Engineer: How does this antibody Fv sit on its target, an ATP-cone domain-containing protein from a Marinimicrobia bacterium?

Target: MNDKIITFHPNGKQVVRINKNKYDIIRESIIQAIQSKPFSFTDITKFVKNELGQTFDGSINWYTATVKLDLEARNEIYRNSGNPETYSY

Starting design: VH: DVQLQESGPSLVKPSQTLSLTCSVTGDSLFSGLVSWIRKFPGNRLEYMGFVDYKLNATYNPSLKSRISITRDTSKNQYYLDLNSVTTEDTATYYCANKSLRYWGQGTLVTVSA VL: DIVLTQSPATLSVTPGNSVSLSCRASQSVGVFLHWYQQKSHESPRLLIKYVNMLESGIPSRFSGSGSGTDFTLSINSVETEDFGMYFCQQRKSYPLTFGGGTKLEIK

Here is the predicted structure of the unmutated complex.
Amino acid sequence: MNDKIITFHPNGKQVVRINKNKYDIIRESIIQAIQSKPFSFTDITKFVKNELGQTFDGSINWYTATVKLDLEARNEIYRNSGNPETYSY
Amino acid sequence: DVQLQESGPSLVKPSQTLSLTCSVTGDSLFSGLVSWIRKFPGNRLEYMGFVDYKLNATYNPSLKSRISITRDTSKNQYYLDLNSVTTEDTATYYCANKSLRYWGQGTLVTVSA
Amino acid sequence: DIVLTQSPATLSVTPGNSVSLSCRASQSVGVFLHWYQQKSHESPRLLIKYVNMLESGIPSRFSGSGSGTDFTLSINSVETEDFGMYFCQQRKSYPLTFGGGTKLEIK
Repeated sequence: MNDKIITFHPNGKQVVRINKNKYDIIRESIIQAIQSKPFSFTDITKFVKNELGQTFDGSINWYTATVKLDLEARNEIYRNSGNPETYSY
Repeated sequence: DVQLQESGPSLVKPSQTLSLTCSVTGDSLFSGLVSWIRKFPGNRLEYMGFVDYKLNATYNPSLKSRISITRDTSKNQYYLDLNSVTTEDTATYYCANKSLRYWGQGTLVTVSA
Repeated sequence: DIVLTQSPATLSVTPGNSVSLSCRASQSVGVFLHWYQQKSHESPRLLIKYVNMLESGIPSRFSGSGSGTDFTLSINSVETEDFGMYFCQQRKSYPLTFGGGTKLEIK
């Protein structure tokens, strides 16, 4: 079973296991968005929906939130203070 | 809803610098970063590189000493400079967004004496 | 660099028949394998992203499959507008690379 990855939460909450292919696809889309400029979580989700929404198998909102939290927990992206908060690569 | 367009000279002499501009219009949420790609005679595609919003560049190692990619965020334009060109740099040059989903129409640049 | 090898170089087909185009990577690219079509005097057009995800506006007769290093683009019941060049492209590792292409032409 090499097709799952454990995702973490930055506050040490319960881990979530998801399909590794879906993780990789969502991660790539999040990174593509925030490499262009810092984005709010809402704008990240809009970007991911635009890129993947027609054919991605699963809830874009749920997977984007889950993977974003994992990337924060792994220190791959940063949460920036503000109203709204933004995320940087 | 994102459009890209290349502009610049169609003829460049050997040893000169090839300079192109990519103008980006449409929804800035989806346009993202711009990459440069070229297509040689004979249909070989080569990824050239991009620059991120922090000005960190990623260049194809085959071009690293000759290539410079820059941007002007106020004009939403990206610039490609390729130094010291030879006839082997003759190609159609494209700009595209980083995911390579949206492409410009391409511009043929011929390098000839 | 990750080398993508496409075969065949040229594929002649009568409209209405189905075809499969091969792309092999020199090392695993995971899900980071995409397919493009390019017709004469046009820019590349994204067909398939992440191995098997159909791009918006692309007809359902196009499909992708494969994993790791071996990938296939399938066209069910080829139509006359499908003739042109087809490229695979990887984004597992920079520099991004393209296959050498398969020319699909009328038999």

Analyst: Every structure and binding outcome here is computed, not measured. HC and LC mark the antibody's heavy and light chains, each numbered sequentially.

The Fv lies across the target's helices and adjoining loops. HC L29 and F30 rest on the stretch from target F39 to N50. HC L33, Y53 and K98 gather around target Q35, and HC R101 forms a salt bridge with target E51. LC Y50 and M53 cover a hydrophobic patch containing target I25, L52 and F56, while LC R91 pairs with target E28.

Engineer: Is predicted binding gained or reduced with HC A57P?

Analyst: Neither; it's about unchanged. Proline restricts the backbone, but this CDR-H2 position makes no lasting target contact with either residue. The starting design remains the incumbent.

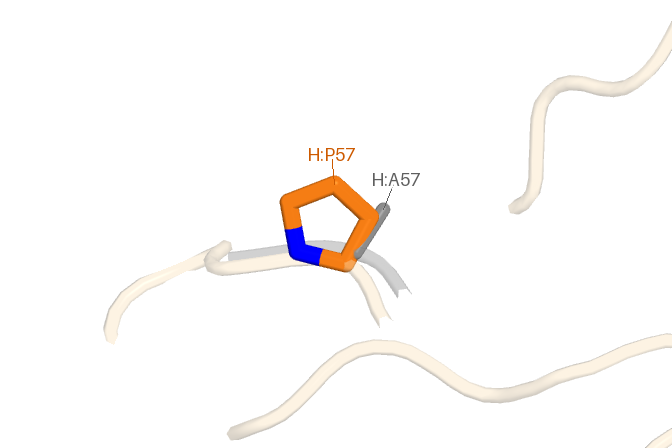
HC A57P has no target residue near enough to draw; close-ups show old side chains in gray, new ones in orange and target residues in blue. The close-ups each come from a single predicted structure, whose polar contacts are dashed; the description keeps to bonds found in a majority of the models.

Engineer: I only have budget for mutants predicted to improve binding. Does HC L33Q qualify?

Analyst: It doesn't; predicted binding goes down. Glutamine in CDR-H1 lies against target Q35 and S36 as leucine does, but HC L29 loses contact with target D43. Leucine's branched, nonpolar shape may fit better here despite the polar neighbours.

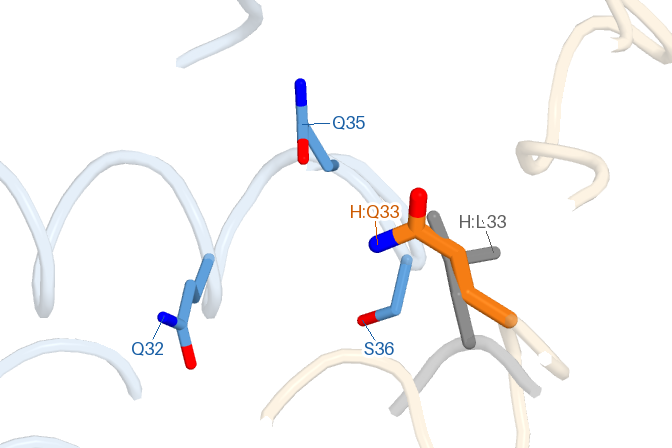
HC L33Q with target Q32, Q35 and S36.

Engineer: Might LC G30E make this a weaker binder?

Analyst: Not weaker, just about equivalent in the prediction. The CDR-L1 glycine has no stable contact, and glutamate puts a negative charge near the negative target D24. Any repulsion appears too mild to matter.

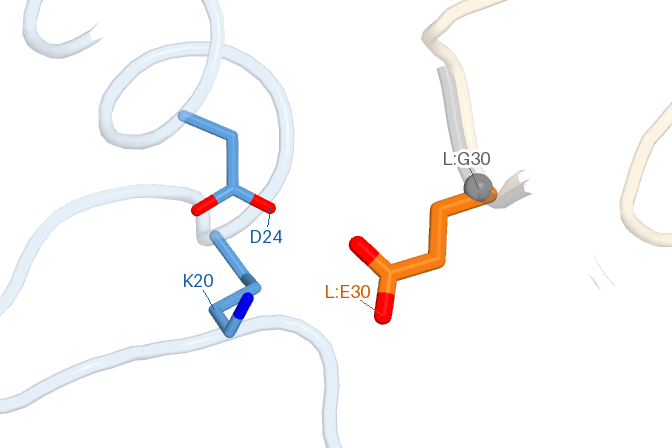
LC G30E with target K20 and D24.

Engineer: Is LC Y50G a gain-of-affinity replacement?

Analyst: No, it greatly reduces predicted affinity. The CDR-L2 tyrosine rests on target I25 and L52, whereas the mutant cannot be placed reliably on the target. Removing the ring presumably leaves those hydrophobic side chains uncovered.

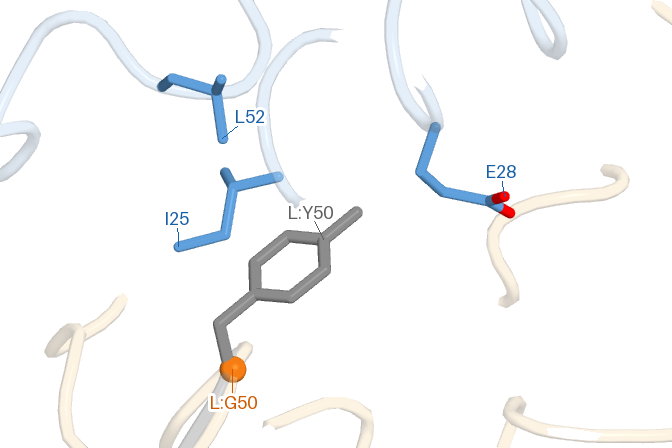
LC Y50G, overlaid on the incumbent's pose, with target I25, E28 and L52.

Engineer: Is binding gained or reduced with LC Y50R?

Analyst: Reduced, and by a large predicted margin. Again no dependable binding arrangement emerges. Arginine might seem a partner for nearby target E28, but a flexible, charged side chain apparently cannot stand in for the ring on target I25 and L52.

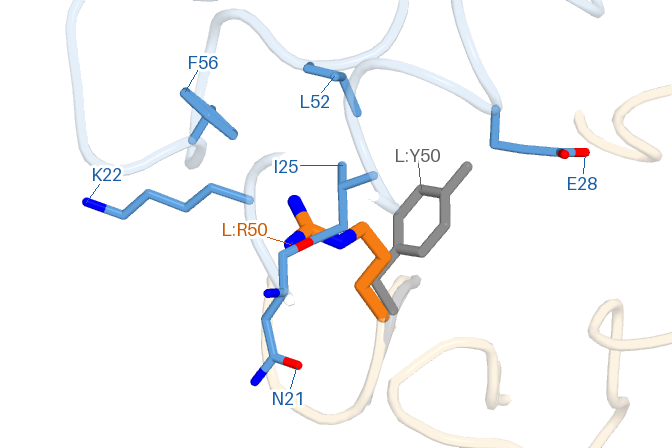
LC Y50R, overlaid on the incumbent's pose, with target residues including I25, E28, L52 and F56.

Engineer: Does LC S56R earn a place in my budget?

Analyst: It doesn't; computed binding is flat. Serine in CDR-L2 only grazes target Q54, and the longer arginine lies against it. Extra contact with this polar loop residue seems to be worth little.

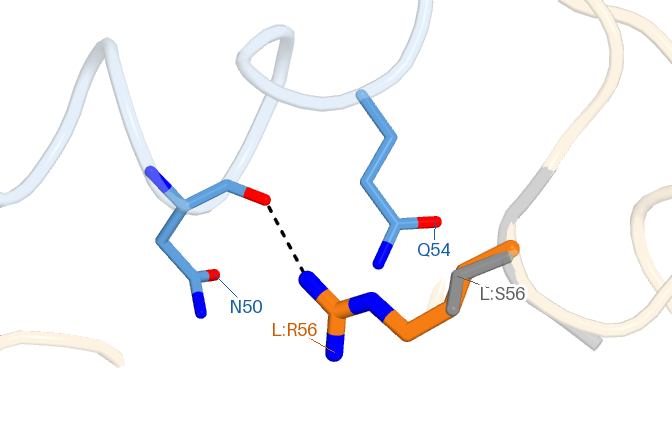
LC S56R with target N50 and Q54.

Engineer: I wonder whether LC L54Y weakens the binder.

Analyst: It is predicted to be about equivalent. Both residues just brush target T55. Elsewhere, hydrogen bonds appear from HC R101 to the backbone of target E51 and from LC Y50 to target E28, without an overall benefit.

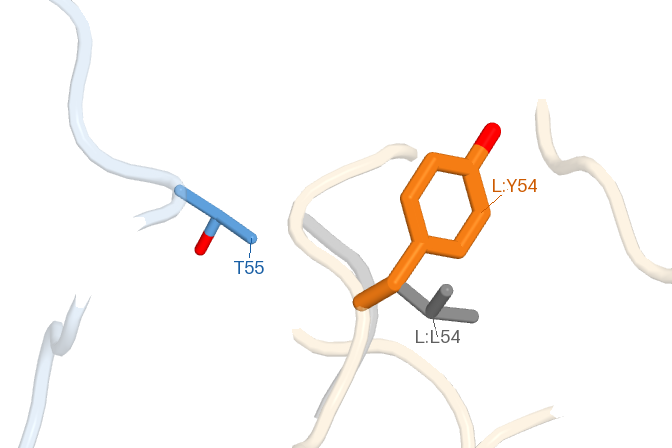
LC L54Y with target T55.

Engineer: Is HC F30R/L33A/S99A a gain-of-affinity mutant?

Analyst: No, predicted affinity falls sharply, and the mutant's placement is uncertain. In the incumbent, HC F30 lies on target F47 and N50, HC L33 meets target Q35 and S36, and HC S99 skims target Q32 and E51. Giving up two hydrophobic CDR-H1 side chains could explain the drop, but the three effects cannot be separated.

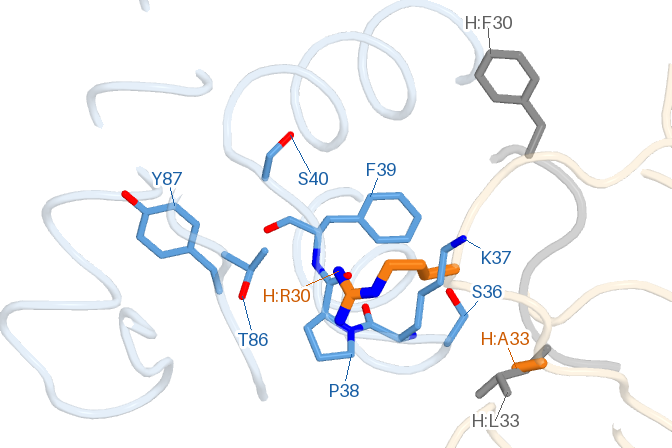
HC F30R/L33A, overlaid on the incumbent's pose, with target residues including S36, K37, P38 and F39.

Engineer: Is binding gained or reduced with HC Y53W/Y102N plus LC Y50L?

Analyst: Predicted binding is greatly reduced, with no trustworthy complex to inspect. HC Y53 in CDR-H2 normally lines target Q35 through P38 and makes a backbone-to-backbone hydrogen bond with Q35, while HC Y102 hardly reaches target N50. Tryptophan may be too bulky, and leucine may cover target I25 and L52 less well than LC Y50, but no replacement is isolated here.

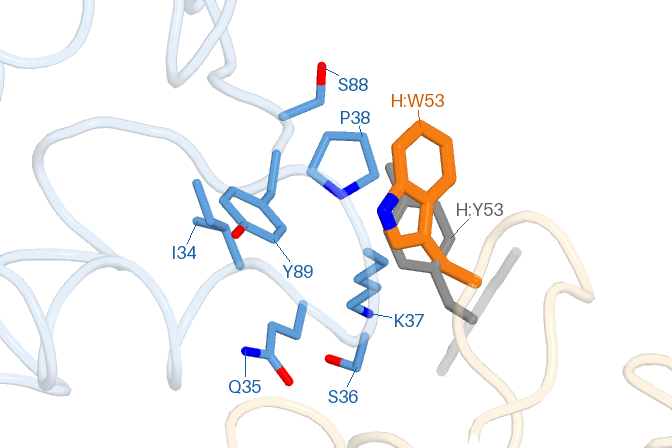
HC Y53W with target I34 through P38, S88 and Y89.

Engineer: Does HC L29Y/L33D/R101K qualify for the budget?

Analyst: It doesn't; modelled binding goes far down, and no clear docking emerges. The incumbent's HC L29 contacts target F39, D43 and K46, and HC R101 bonds to target N50 and E51. Lysine keeps the charge but has fewer ways to hydrogen-bond, while aspartate puts a charge where HC L33 meets target Q35 and S36. Any of the three could contribute.

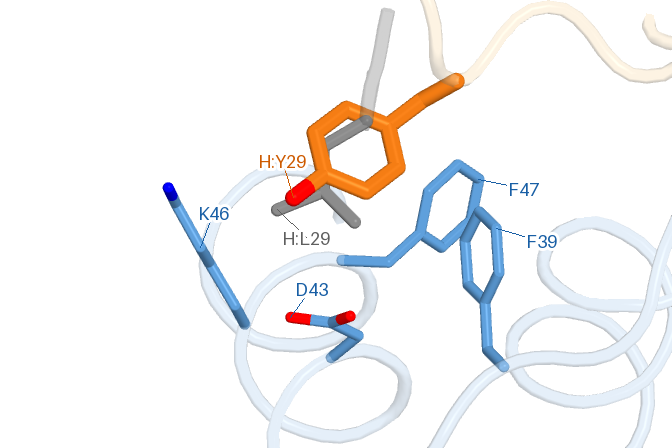
HC L29Y with target F39, D43, K46 and F47.

Engineer: Would HC S31V with LC G30E/V51I make a weaker binder?

Analyst: Not weaker; predicted to be stronger, in fact. This mutant becomes the incumbent, with all three replacements carried forward. HC S31 has no persistent contact, but valine there makes a backbone hydrogen bond to target Q32. LC E30 again sits near target D24, and LC position 51 has no regular contact before or after.

In CDR-H3, HC K98 now leans on target Q32, HC S99 makes a backbone hydrogen bond to it, and HC Y102 hydrogen-bonds to target N50. HC R101 loses its salt bridge, and LC R91 its packing against target E28. Closer engagement of target Q32 may outweigh those losses. LC G30E is neutral alone, but neither of the others can take sole credit.

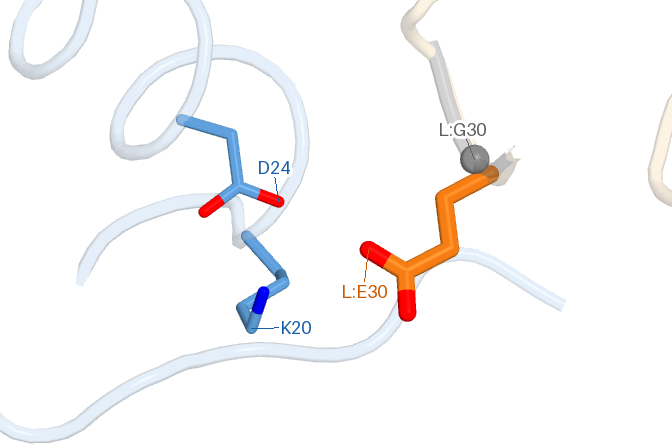
LC G30E with target K20 and D24.

Engineer: On that incumbent, is HC L33A a gain-of-affinity replacement?

Analyst: No, it reduces predicted affinity. Leucine spans target Q35 and S36, whereas alanine scarcely reaches S36. HC K98 gains packing on target Q35 and LC M53 on target L52, but LC Y50 loses a hydrogen bond to target E28. Taken with the glutamine mutant, this suggests the position needs both bulk and nonpolar character.

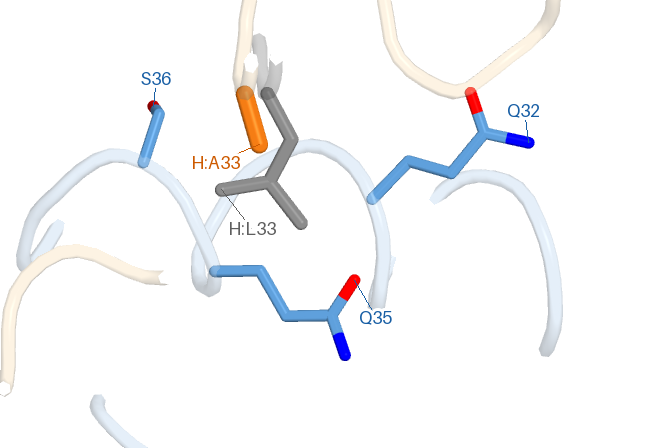
HC L33A with target Q32, Q35 and S36.

Engineer: Is binding gained or reduced with HC K98L?

Analyst: Gained, according to the prediction, so the replacement joins the incumbent. The CDR-H3 lysine rests on target Q32 and hydrogen-bonds to target Q35; leucine gives up that bond and nestles against both. Glutamine has a nonpolar stem, which leucine may cover without the cost of burying a charge.

HC F50 also comes against target Q35, and HC D52 gains a hydrogen bond to target Y89. In exchange, HC F30 leaves target F47, and the hydrogen bonds from HC S99 to target Q32 and LC Y50 to target E28 disappear.

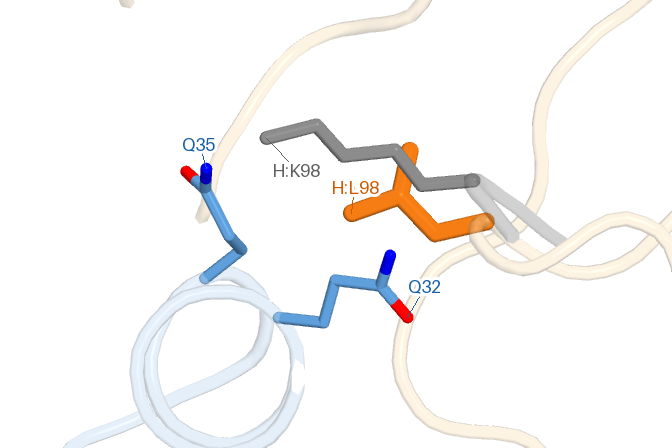
HC K98L with target Q32 and Q35.

Engineer: My budget still covers only improvements. Does HC F30I qualify?

Analyst: It doesn't; expected binding is flat. Phenylalanine now touches target K46 and N50, and isoleucine keeps only N50. The ring seems dispensable in this background, at least when another hydrophobic residue takes its place.

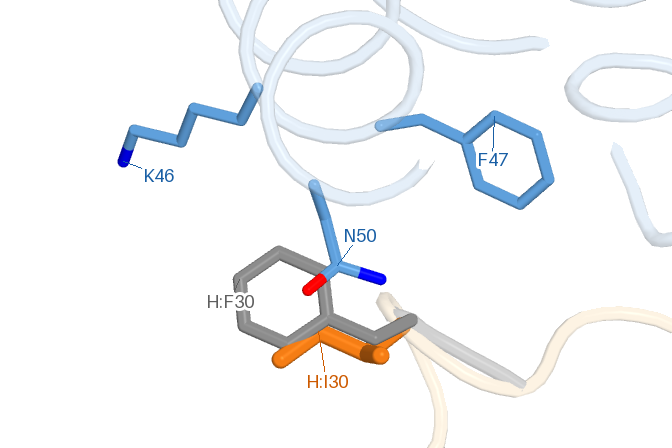
HC F30I with target K46, F47 and N50.

Engineer: Does HC L29Y alone make a weaker binder?

Analyst: Not weaker, just about equal as modelled, so the incumbent stays. Leucine contacts target F39, D43 and K46; tyrosine retains only D43, while HC K54 gains packing on target Y89. That tolerance hints that HC L33D or R101K mattered more in the earlier triple mutant, though the background differs.

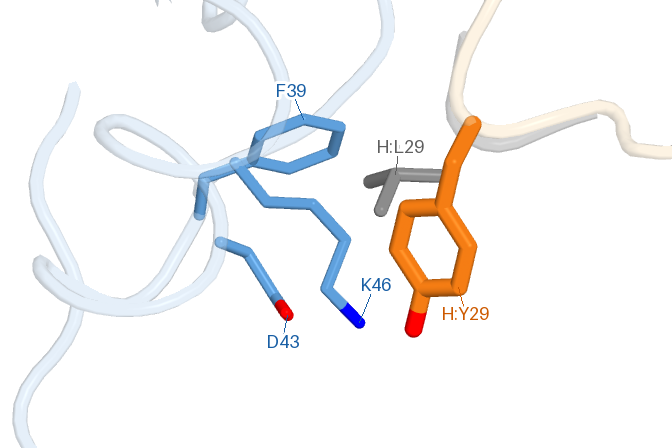
HC L29Y with target F39, D43 and K46.

Engineer: Is HC G32K with LC Y50V/R91S a gain-of-affinity combination?

Analyst: No, predicted affinity drops steeply, leaving no reliable bound position. Serine cannot keep LC R91's salt bridge to target E28, and valine offers target I25 and L52 less surface than tyrosine. Lysine adds bulk and charge where HC G32 lightly touches target S36 and F47. All are plausible causes, and their shares are unknown.

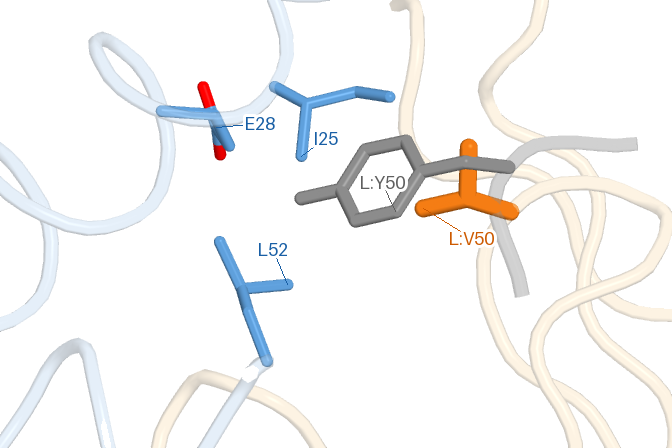
LC Y50V with target I25, E28 and L52.

Engineer: Which design is best overall?

Analyst: The one carrying HC S31V/K98L and LC G30E/V51I. It is predicted to bind far better than the start, with a confidently modelled interface.

Final design: VH: DVQLQESGPSLVKPSQTLSLTCSVTGDSLFVGLVSWIRKFPGNRLEYMGFVDYKLNATYNPSLKSRISITRDTSKNQYYLDLNSVTTEDTATYYCANLSLRYWGQGTLVTVSA VL: DIVLTQSPATLSVTPGNSVSLSCRASQSVEVFLHWYQQKSHESPRLLIKYINMLESGIPSRFSGSGSGTDFTLSINSVETEDFGMYFCQQRKSYPLTFGGGTKLEIK

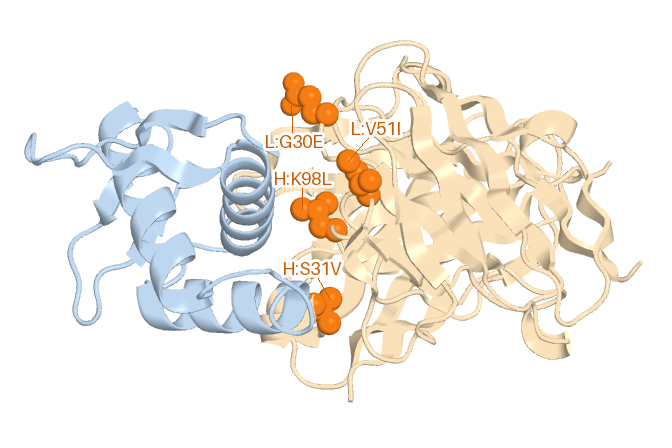
The final complex, with the target pale blue, the binder pale orange and side chains that differ from the start as orange spheres.

Engineer: What does this target want from a binder?

Analyst: The predictions favor nonpolar packing around target Q32, Q35 and S36, with leucine preferred over lysine at HC 98 and over glutamine or alanine at HC 33. They also favor tyrosine at LC 50 against target I25 and L52; every mutant lacking it fares far worse. HC S31V and LC G30E/V51I are supported only as a set.

The modelled interface also uses HC Y53 along target Q35 through P38, and arginines at HC 101 and LC 91 opposite target E51 and E28. These look worth keeping, although they are replaced only in combinations. HC 29 and 30 each tolerate another large, mostly nonpolar side chain, while the replacements at HC 57, LC 54 and LC 56 offer no predicted gain. Above all, the predictions argue against making HC L33 smaller or polar, and against trading the LC Y50 ring for something small or charged.